# Minibinder variants against an N-acetyltransferase domain-containing protein

The target is an N-acetyltransferase domain-containing protein.

Target sequence: MEIVEAQITDLELFFEYLEVQLLDNAADDTPIFQPISKQHSQVSERLRGKFRDGFKYKVGKTGWRKLWLLKDAQGHILGHIDLRHSNNSHHVLLGIGVDSSVRKQGFGVKLIELIITFCKETNSIDWLDLNVLANNLPAKNLYLKCGFKIIAEMADCYRIDGKSVSELTMTLCIKNEVALASDL

Starting binder sequence: SNEIKEYYPRAYVQGTTYNVTVFYSDTEAYADLKIDGKPLTVRLDEKGYFELFDDKGKLYDQKSPVNQALRITIIKFIEKLQQ

Predicted starting complex, target first:
Amino acid sequence: MEIVEAQITDLELFFEYLEVQLLDNAADDTPIFQPISKQHSQVSERLRGKFRDGFKYKVGKTGWRKLWLLKDAQGHILGHIDLRHSNNSHHVLLGIGVDSSVRKQGFGVKLIELIITFCKETNSIDWLDLNVLANNLPAKNLYLKCGFKIIAEMADCYRIDGKSVSELTMTLCIKNEVALASDL
Amino acid sequence: SNEIKEYYPRAYVQGTTYNVTVFYSDTEAYADLKIDGKPLTVRLDEKGYFELFDDKGKLYDQKSPVNQALRITIIKFIEKLQQ
């Protein structure tokens, strides 16, 4: 198992991997990572375009995106982590997934640790942000273990099977909480 | 769409619920809320970043942990609408 930075030539295989993840997630008792219809298991052309275009931009430019892939010895994609532009200055957005076949083996932690190192080496990134459904306990616990903090909850964000579902906002300070102001 | 949509999420931060009104369309996105009775707006600045402004258009206390958490979670809500 190795973690590699994706190139644009990896994207078609990555989109196939994502479609498998969307189907697998929909079969789980845990509410779907994306609260869109369970019948939408395909990666949209809009999202495909965001990855293709995002790879062309430098970190910090509107629309930038980077992707890392977890691959087995045969080159199969079994996990990913991406970082992308936020309209929140000095913040970046995180997305992560690990295939069900290799979960609970520490790969989620390894992917996040790689991203933390990348962010520390990048001068323009101070905060790493994500959203997670409040009832997605495995993901929530992964982020807590990696040092993310729950800073807010958006109540009643989704209705899934007639039940209200909240969404948590979680963030990680890359610059060791001593704050940007004390280092400036 | 030409239409401005309104959303009424409730943000829960450090034991307090904040009622937020989010305005969203193809051309604009911003949010109104009150913190300790003071009307505030999360909107894009001239550089294209969401910031927290008071009712006089001045940047509001960005170092308060509650204000920062509210700003961040509102921005994250808006960014999901753009997906």

All structures and outcomes here are computational predictions, and none has been tested experimentally.

## Mutant 1: alanine 11 to isoleucine

Changing binder alanine 11 to isoleucine scores above the starting design, making this mutant the parent sequence for the next edits. Both side chains reach from strand 2 to the target's Met154, and the larger isoleucine probably covers that nonpolar residue better. Elsewhere, binder Lys76 stops packing against target Asp129, as does binder Lys80 against target Glu167.

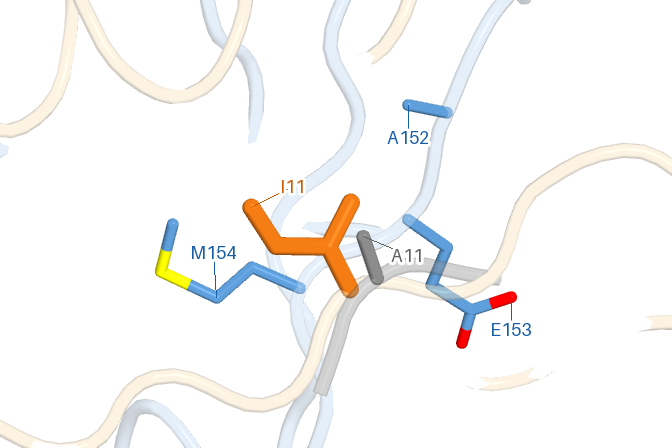
Alanine 11 to isoleucine, with the old side chain in gray, the new one in orange, and target Ala152, Glu153 and Met154 in blue. Throughout, dashed lines are the polar contacts of just the one model drawn; some don't hold up in repeat predictions, and the text doesn't count them.

## Mutant 2: lysine 80 to asparagine

Lysine 80 to asparagine, in helix 1, scores level with the parent sequence and is not kept. Lysine forms a salt bridge with target Glu167, whereas asparagine only grazes that residue and Asn131. Binder Tyr12 gains packing on target Glu153, while binder Ile11 loses it on target Met154. The salt bridge appears dispensable.

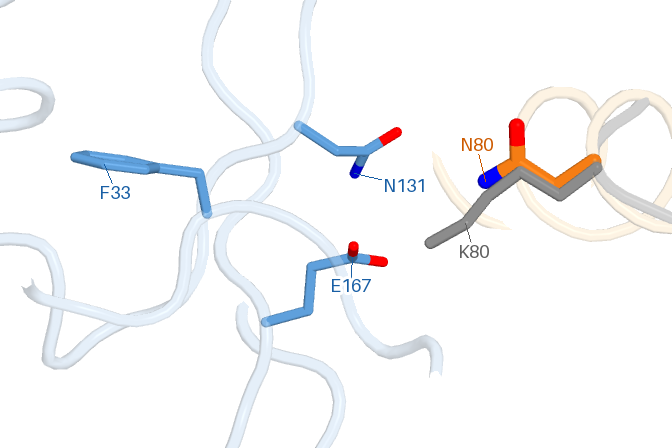
Lysine 80 to asparagine, beside target Phe33, Asn131 and Glu167.

## Mutant 3: edits at 49, 68, 76 and 79

Together, tyrosine 49 to histidine, glutamine 68 to valine, lysine 76 to arginine and glutamate 79 to phenylalanine score far below the parent sequence. On binder strand 6, His49 loses tyrosine's packing along the target's Asn87–Ser89 loop. In the binder helix, Val68 meets target Leu180, and Phe79 rests on target Asn87 without glutamate's hydrogen bonds to the loop. Binder Arg76 hydrogen-bonds to target Asn131 but lies near the target's Arg84. Lost loop contacts and charge repulsion may both contribute.

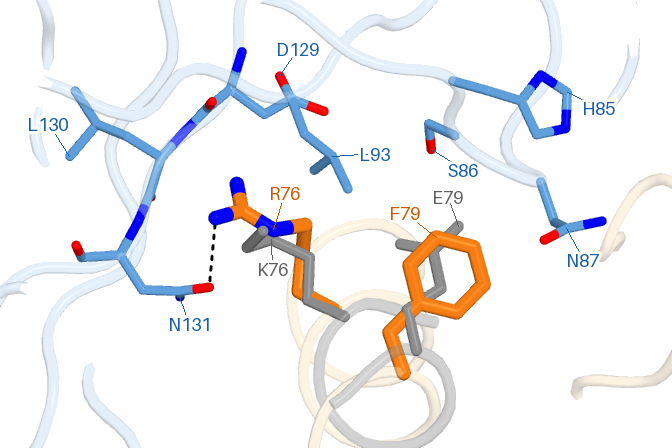
Lysine 76 to arginine and glutamate 79 to phenylalanine, among target residues including Ser86, Asn87, Leu93 and Asn131.

## Mutant 4: glutamine 83 to aspartate

With glutamine 83 to aspartate, the binder scores about the same as the parent sequence, which stays in place. This last residue goes from brushing target Arg46, Lys50 and Arg84 to forming a salt bridge with Lys50. A charge pair at a potentially mobile chain end may be worth little.

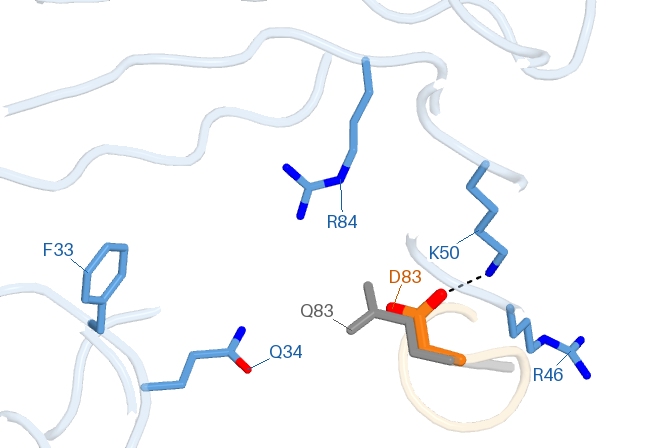
Glutamine 83 to aspartate, near target residues including Arg46, Lys50 and Arg84.

## Mutant 5: glutamine 82 to glutamate

Glutamine 82 to glutamate scores on a par with the parent sequence and is dropped. The backbone of this helix residue keeps its hydrogen bond to target Arg46 and loses one to target Lys50. Contact through the backbone may explain why the side chain matters little.

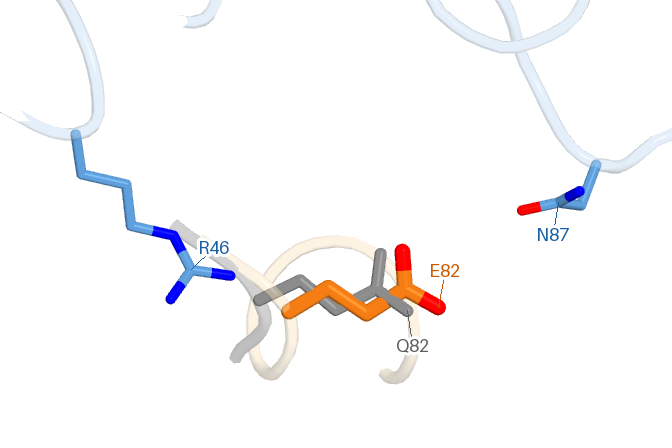
Glutamine 82 to glutamate, with target Arg46 and Asn87.

## Mutant 6: tyrosine 49 to histidine

On its own, tyrosine 49 to histidine scores below the parent sequence. Tyrosine lies across target Asn87, Asn88 and Ser89, while histidine packs against Ser89 alone. The larger ring seems to cover this loop better, and its loss may account for part of the drop in mutant 3.

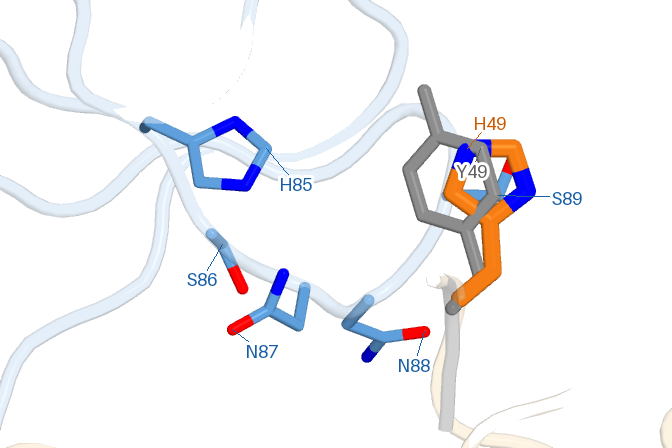
Tyrosine 49 to histidine, alongside target His85 through Ser89.

## Mutant 7: edits at 11, 50, 68 and 76

This mutant combines isoleucine 11 to glutamine, phenylalanine 50 to aspartate, glutamine 68 to asparagine and lysine 76 to arginine, and it scores far below the parent sequence. The binder cannot be placed reliably, so its new contacts are unknown. Beforehand, binder Ile11 rests on target Met154, and binder Phe50 both packs against target Asn87 and shares a backbone hydrogen bond with it. Making these two side chains polar is a plausible but unproven cause.

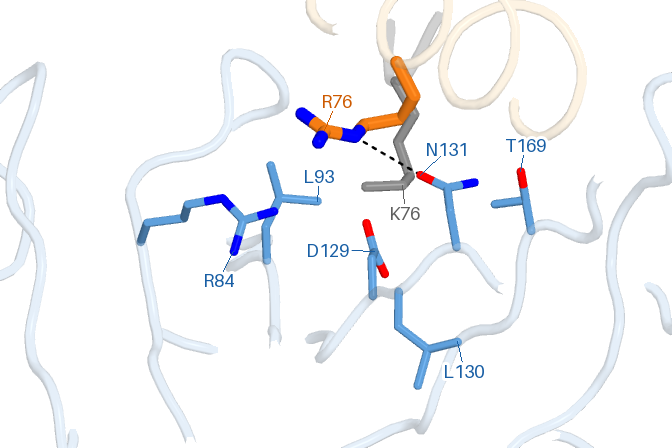
Lysine 76 to arginine, with target residues including Arg84, Leu93 and Asp129.

## Mutant 8: valine 13 to tryptophan

Valine 13 to tryptophan scores far below the parent sequence. Valine, on strand 2, fits against target Ala152; tryptophan loses that contact and only skims target Ile151, although binder Glu79 gains packing on target Leu93. The indole ring is probably too bulky for this spot beside the paired backbones.

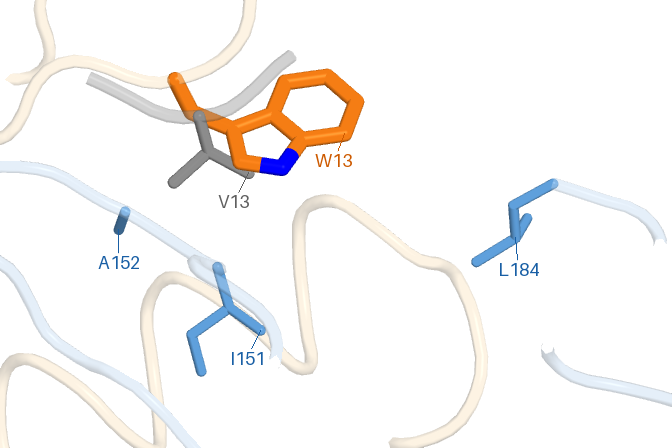
Valine 13 to tryptophan, next to target Ile151, Ala152 and Leu184.

## Mutant 9: edits at 10, 12, 14 and 72

The edits are arginine 10 to lysine, tyrosine 12 to lysine, glutamine 14 to lysine and isoleucine 72 to tyrosine. The result scores far below the parent sequence. Binder positions 10 and 12 keep their backbone hydrogen bonds to target Ala155 and Glu153, but arginine's salt bridge to target Asp156 disappears. Binder loop position 14 remains marginal.

In the binder helix, Tyr72 leaves target His91 and picks up Asn88 and Thr169. Its bulk or the added positive charge could be responsible, but this mutant cannot separate them.

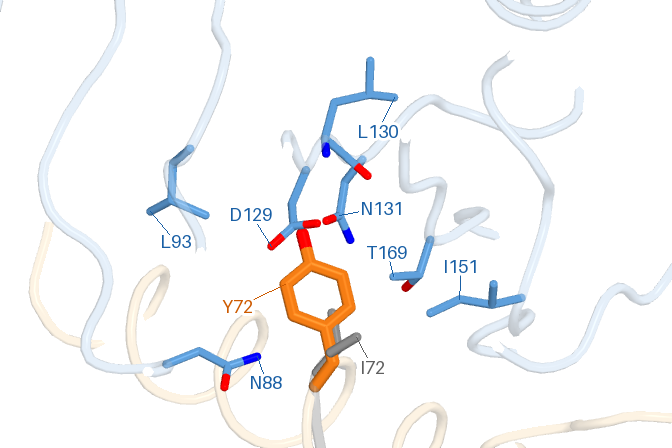
Isoleucine 72 to tyrosine, among target residues including Asn88, Asp129, Ile151 and Thr169.

## Mutant 10: lysine 80 to serine

Lysine 80 to serine scores even with the parent sequence, so lysine stays. Serine gives up the salt bridge to target Glu167 and makes no consistent contact in its place. As with asparagine, the outcome suggests that this position contributes little.

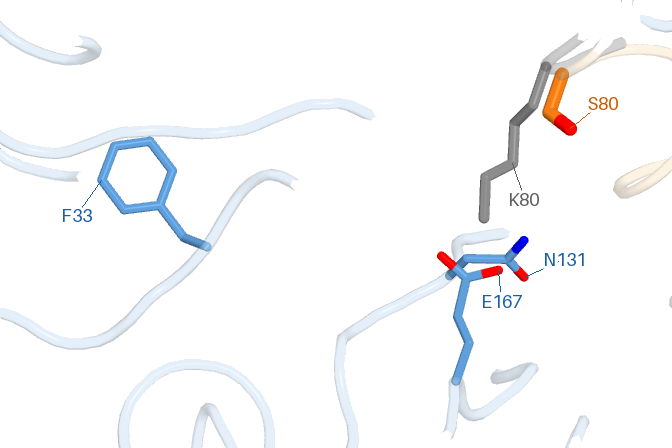
Lysine 80 to serine, near target Phe33, Asn131 and Glu167.

## Mutant 11: glutamate 79 to aspartate

Shortening glutamate 79 to aspartate scores above the parent sequence, and the edit is carried forward. Glutamate hydrogen-bonds to target Ser86 and the backbone of Asn87, whereas aspartate forms a salt bridge with target Arg84. Having one fewer methylene apparently puts the same negative charge in a better place to meet the arginine.

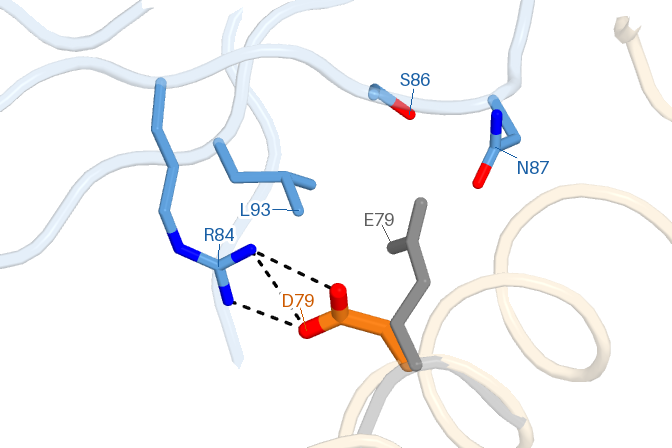
Glutamate 79 to aspartate, with target Arg84, Ser86, Asn87 and Leu93.

## Mutant 12: isoleucine 75 to serine

Isoleucine 75 to serine scores much like the parent sequence and is not adopted here. This helix position trades packing against target Asn88 for a hydrogen bond to it. Nearby contacts shuffle: binder Ile72 moves from target Ile151 to Thr169, for example, and binder Thr73 from target Ala152 to Met154. The gains and losses seem to cancel.

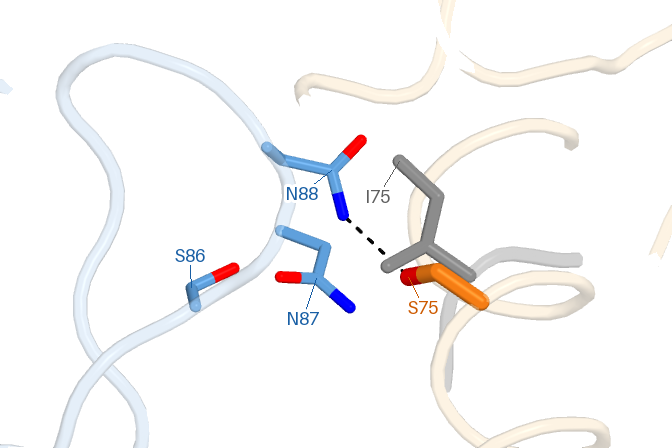
Isoleucine 75 to serine, beside target Ser86, Asn87 and Asn88.

## Mutant 13: edits at 11, 77, 79 and 82

Combining isoleucine 11 to valine, phenylalanine 77 to threonine, aspartate 79 to tyrosine and glutamine 82 to tryptophan gives a mutant that scores far below the parent sequence. Binder Val11 hardly reaches target Met154, though binder Thr77 still packs there and Trp82 keeps the backbone bond to target Arg46. Binder Tyr79 contacts target Ser86, Asn87 and Leu93 but cannot form the Arg84 salt bridge. That loss and thinner coverage of Met154 are likely contributors.

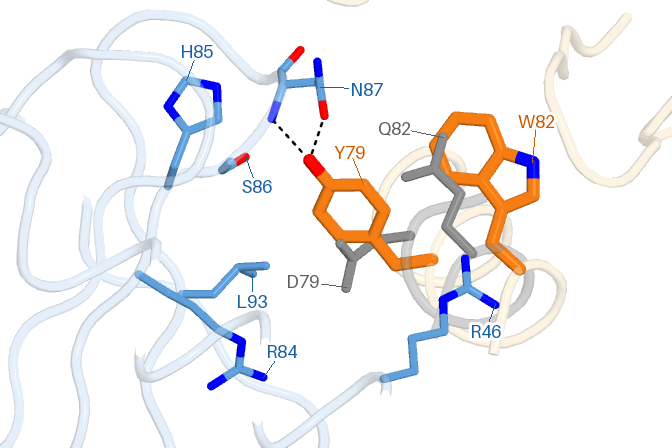
Aspartate 79 to tyrosine and glutamine 82 to tryptophan, with target residues including Arg46, Arg84, Asn87 and Leu93.

## Mutant 14: tyrosine 12 to isoleucine

Tyrosine 12 to isoleucine scores level with the parent sequence, which is retained. Isoleucine preserves the backbone hydrogen bond to target Glu153 and adds packing against it. The backbone pairing probably matters more than the extra contact.

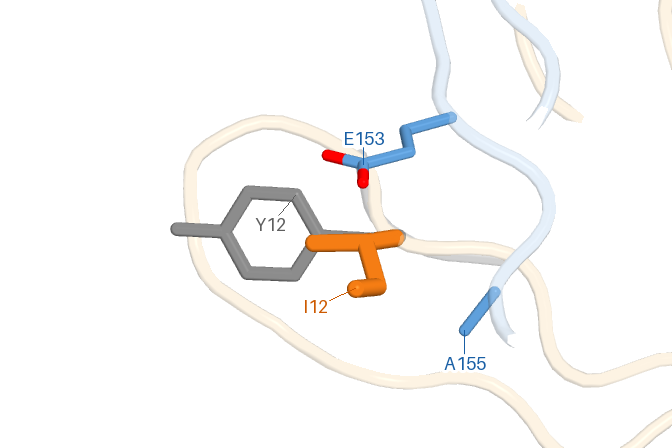
Tyrosine 12 to isoleucine, next to target Glu153 and Ala155.

## Mutant 15: edits at 10, 69, 75 and 83

With arginine 10 to histidine, alanine 69 to leucine, isoleucine 75 to tyrosine and glutamine 83 to arginine, the binder scores far below the parent sequence. Its predicted position is too uncertain for contacts to explain why. Before the edits, binder Ala69 sits against target Ile151 and binder Ile75 against target Asn88, so larger side chains might crowd this helix face.

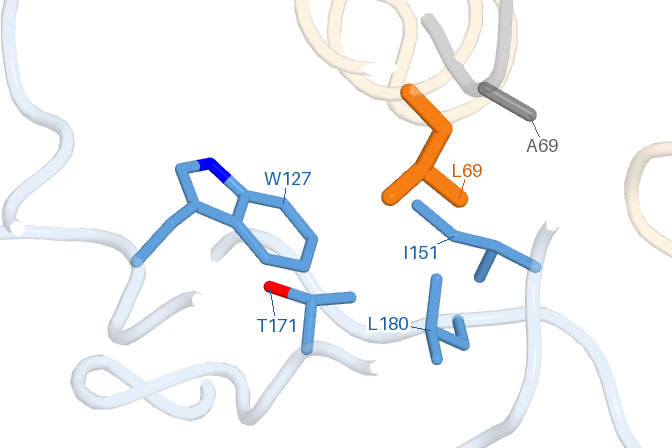
Alanine 69 to leucine, with target Trp127, Ile151, Thr171 and Leu180.

## Mutant 16: edits at 11, 12, 75 and 76

Isoleucine 11 to tyrosine, tyrosine 12 to isoleucine, isoleucine 75 to serine and lysine 76 to methionine together score above the parent sequence, and all four are kept. Binder Tyr11 stays on target Met154, while binder Ile12 adds packing on target Glu153 and binder Ser75 hydrogen-bonds to target Asn88. Binder Met76 lies against target Leu93, Asp129 and Leu130, removing a positive charge from beside target Arg84. New packing also joins binder Leu44 to target Asn87 and binder Thr73 to target Thr169.

The edits at 12 and 75 are neutral alone, which hints at relieved repulsion at 76 or the larger ring at 11. Neither is tested separately, and the edits may act jointly.

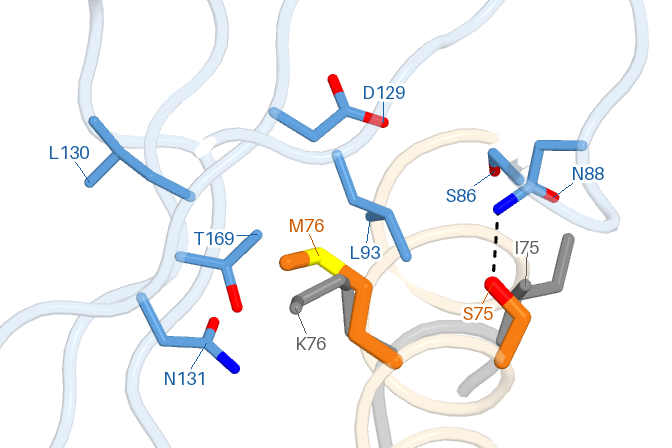
Lysine 76 to methionine and isoleucine 75 to serine, among target residues including Asn88, Leu93, Asp129 and Leu130.

## Mutant 17: edits at 49, 72, 76 and 79

A mutant carrying tyrosine 49 to serine, isoleucine 72 to methionine, methionine 76 to leucine and aspartate 79 to valine scores below the parent sequence. Binder Ser49 swaps broad loop packing for hydrogen bonds to target Ser89. Binder Met72 keeps target His91 and Ile151 and adds Thr171, but binder Leu76 packs only against target Leu93. Binder Val79 loses the salt bridge to target Arg84. The losses presumably outweigh the new contacts, though no single edit can be blamed.

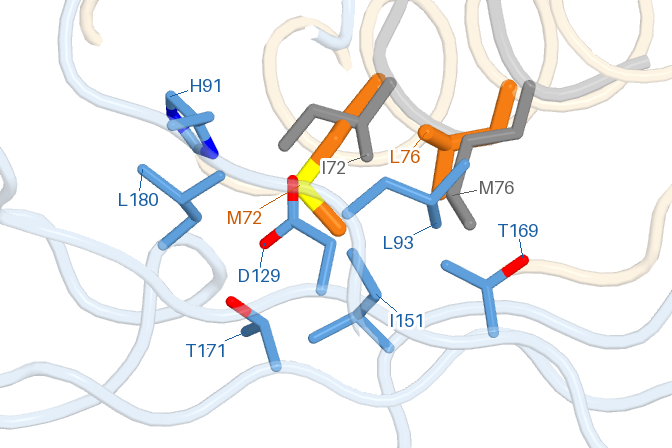
Isoleucine 72 to methionine and methionine 76 to leucine, with target residues including His91, Leu93, Ile151 and Thr171.

## Final design and what the target favors

Mutant 16 is the best design, scoring far above the start with a confidently predicted interface. It differs from the start at Tyr11, Ile12, Ser75, Met76 and Asp79.

Final binder sequence: SNEIKEYYPRYIVQGTTYNVTVFYSDTEAYADLKIDGKPLTVRLDEKGYFELFDDKGKLYDQKSPVNQALRITISMFIDKLQQ

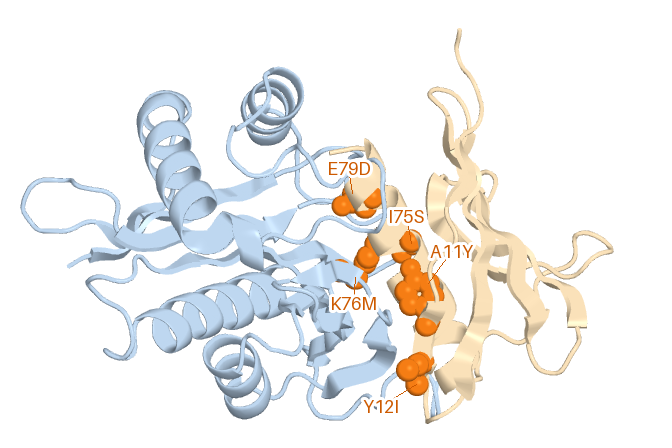
The final complex, with the target in pale blue, the binder in pale orange and side chains that differ from the start as orange spheres.

Along target Ala152–Ala155, the predictions favor a binder strand paired through the backbone at positions 10 and 12. Binder position 11 suits a sizeable, largely nonpolar side chain over target Met154, while position 13 suits a compact one such as valine.

At the target's Asn87–Ser89 loop, the favored designs keep aromatic binder residues Tyr49 and Phe50. Binder position 75 can meet target Asn88 with either isoleucine or serine.

In the binder helix, the predictions favor aspartate at 79, paired with target Arg84. The best design also sets neutral Met76 against target Leu93 and retains small Ala69 and aliphatic Ile72 against target Ile151, although the evidence for these three comes only from combined edits. Binder positions 80, 82 and 83 tolerate the polar replacements tried singly.

The predictions argue most directly against tryptophan at binder position 13 and histidine at 49. Less certainly, they disfavor arginine at 76, uncharged residues at 79, glutamine at 11, aspartate at 50, and added bulk at 69, 72 or 75.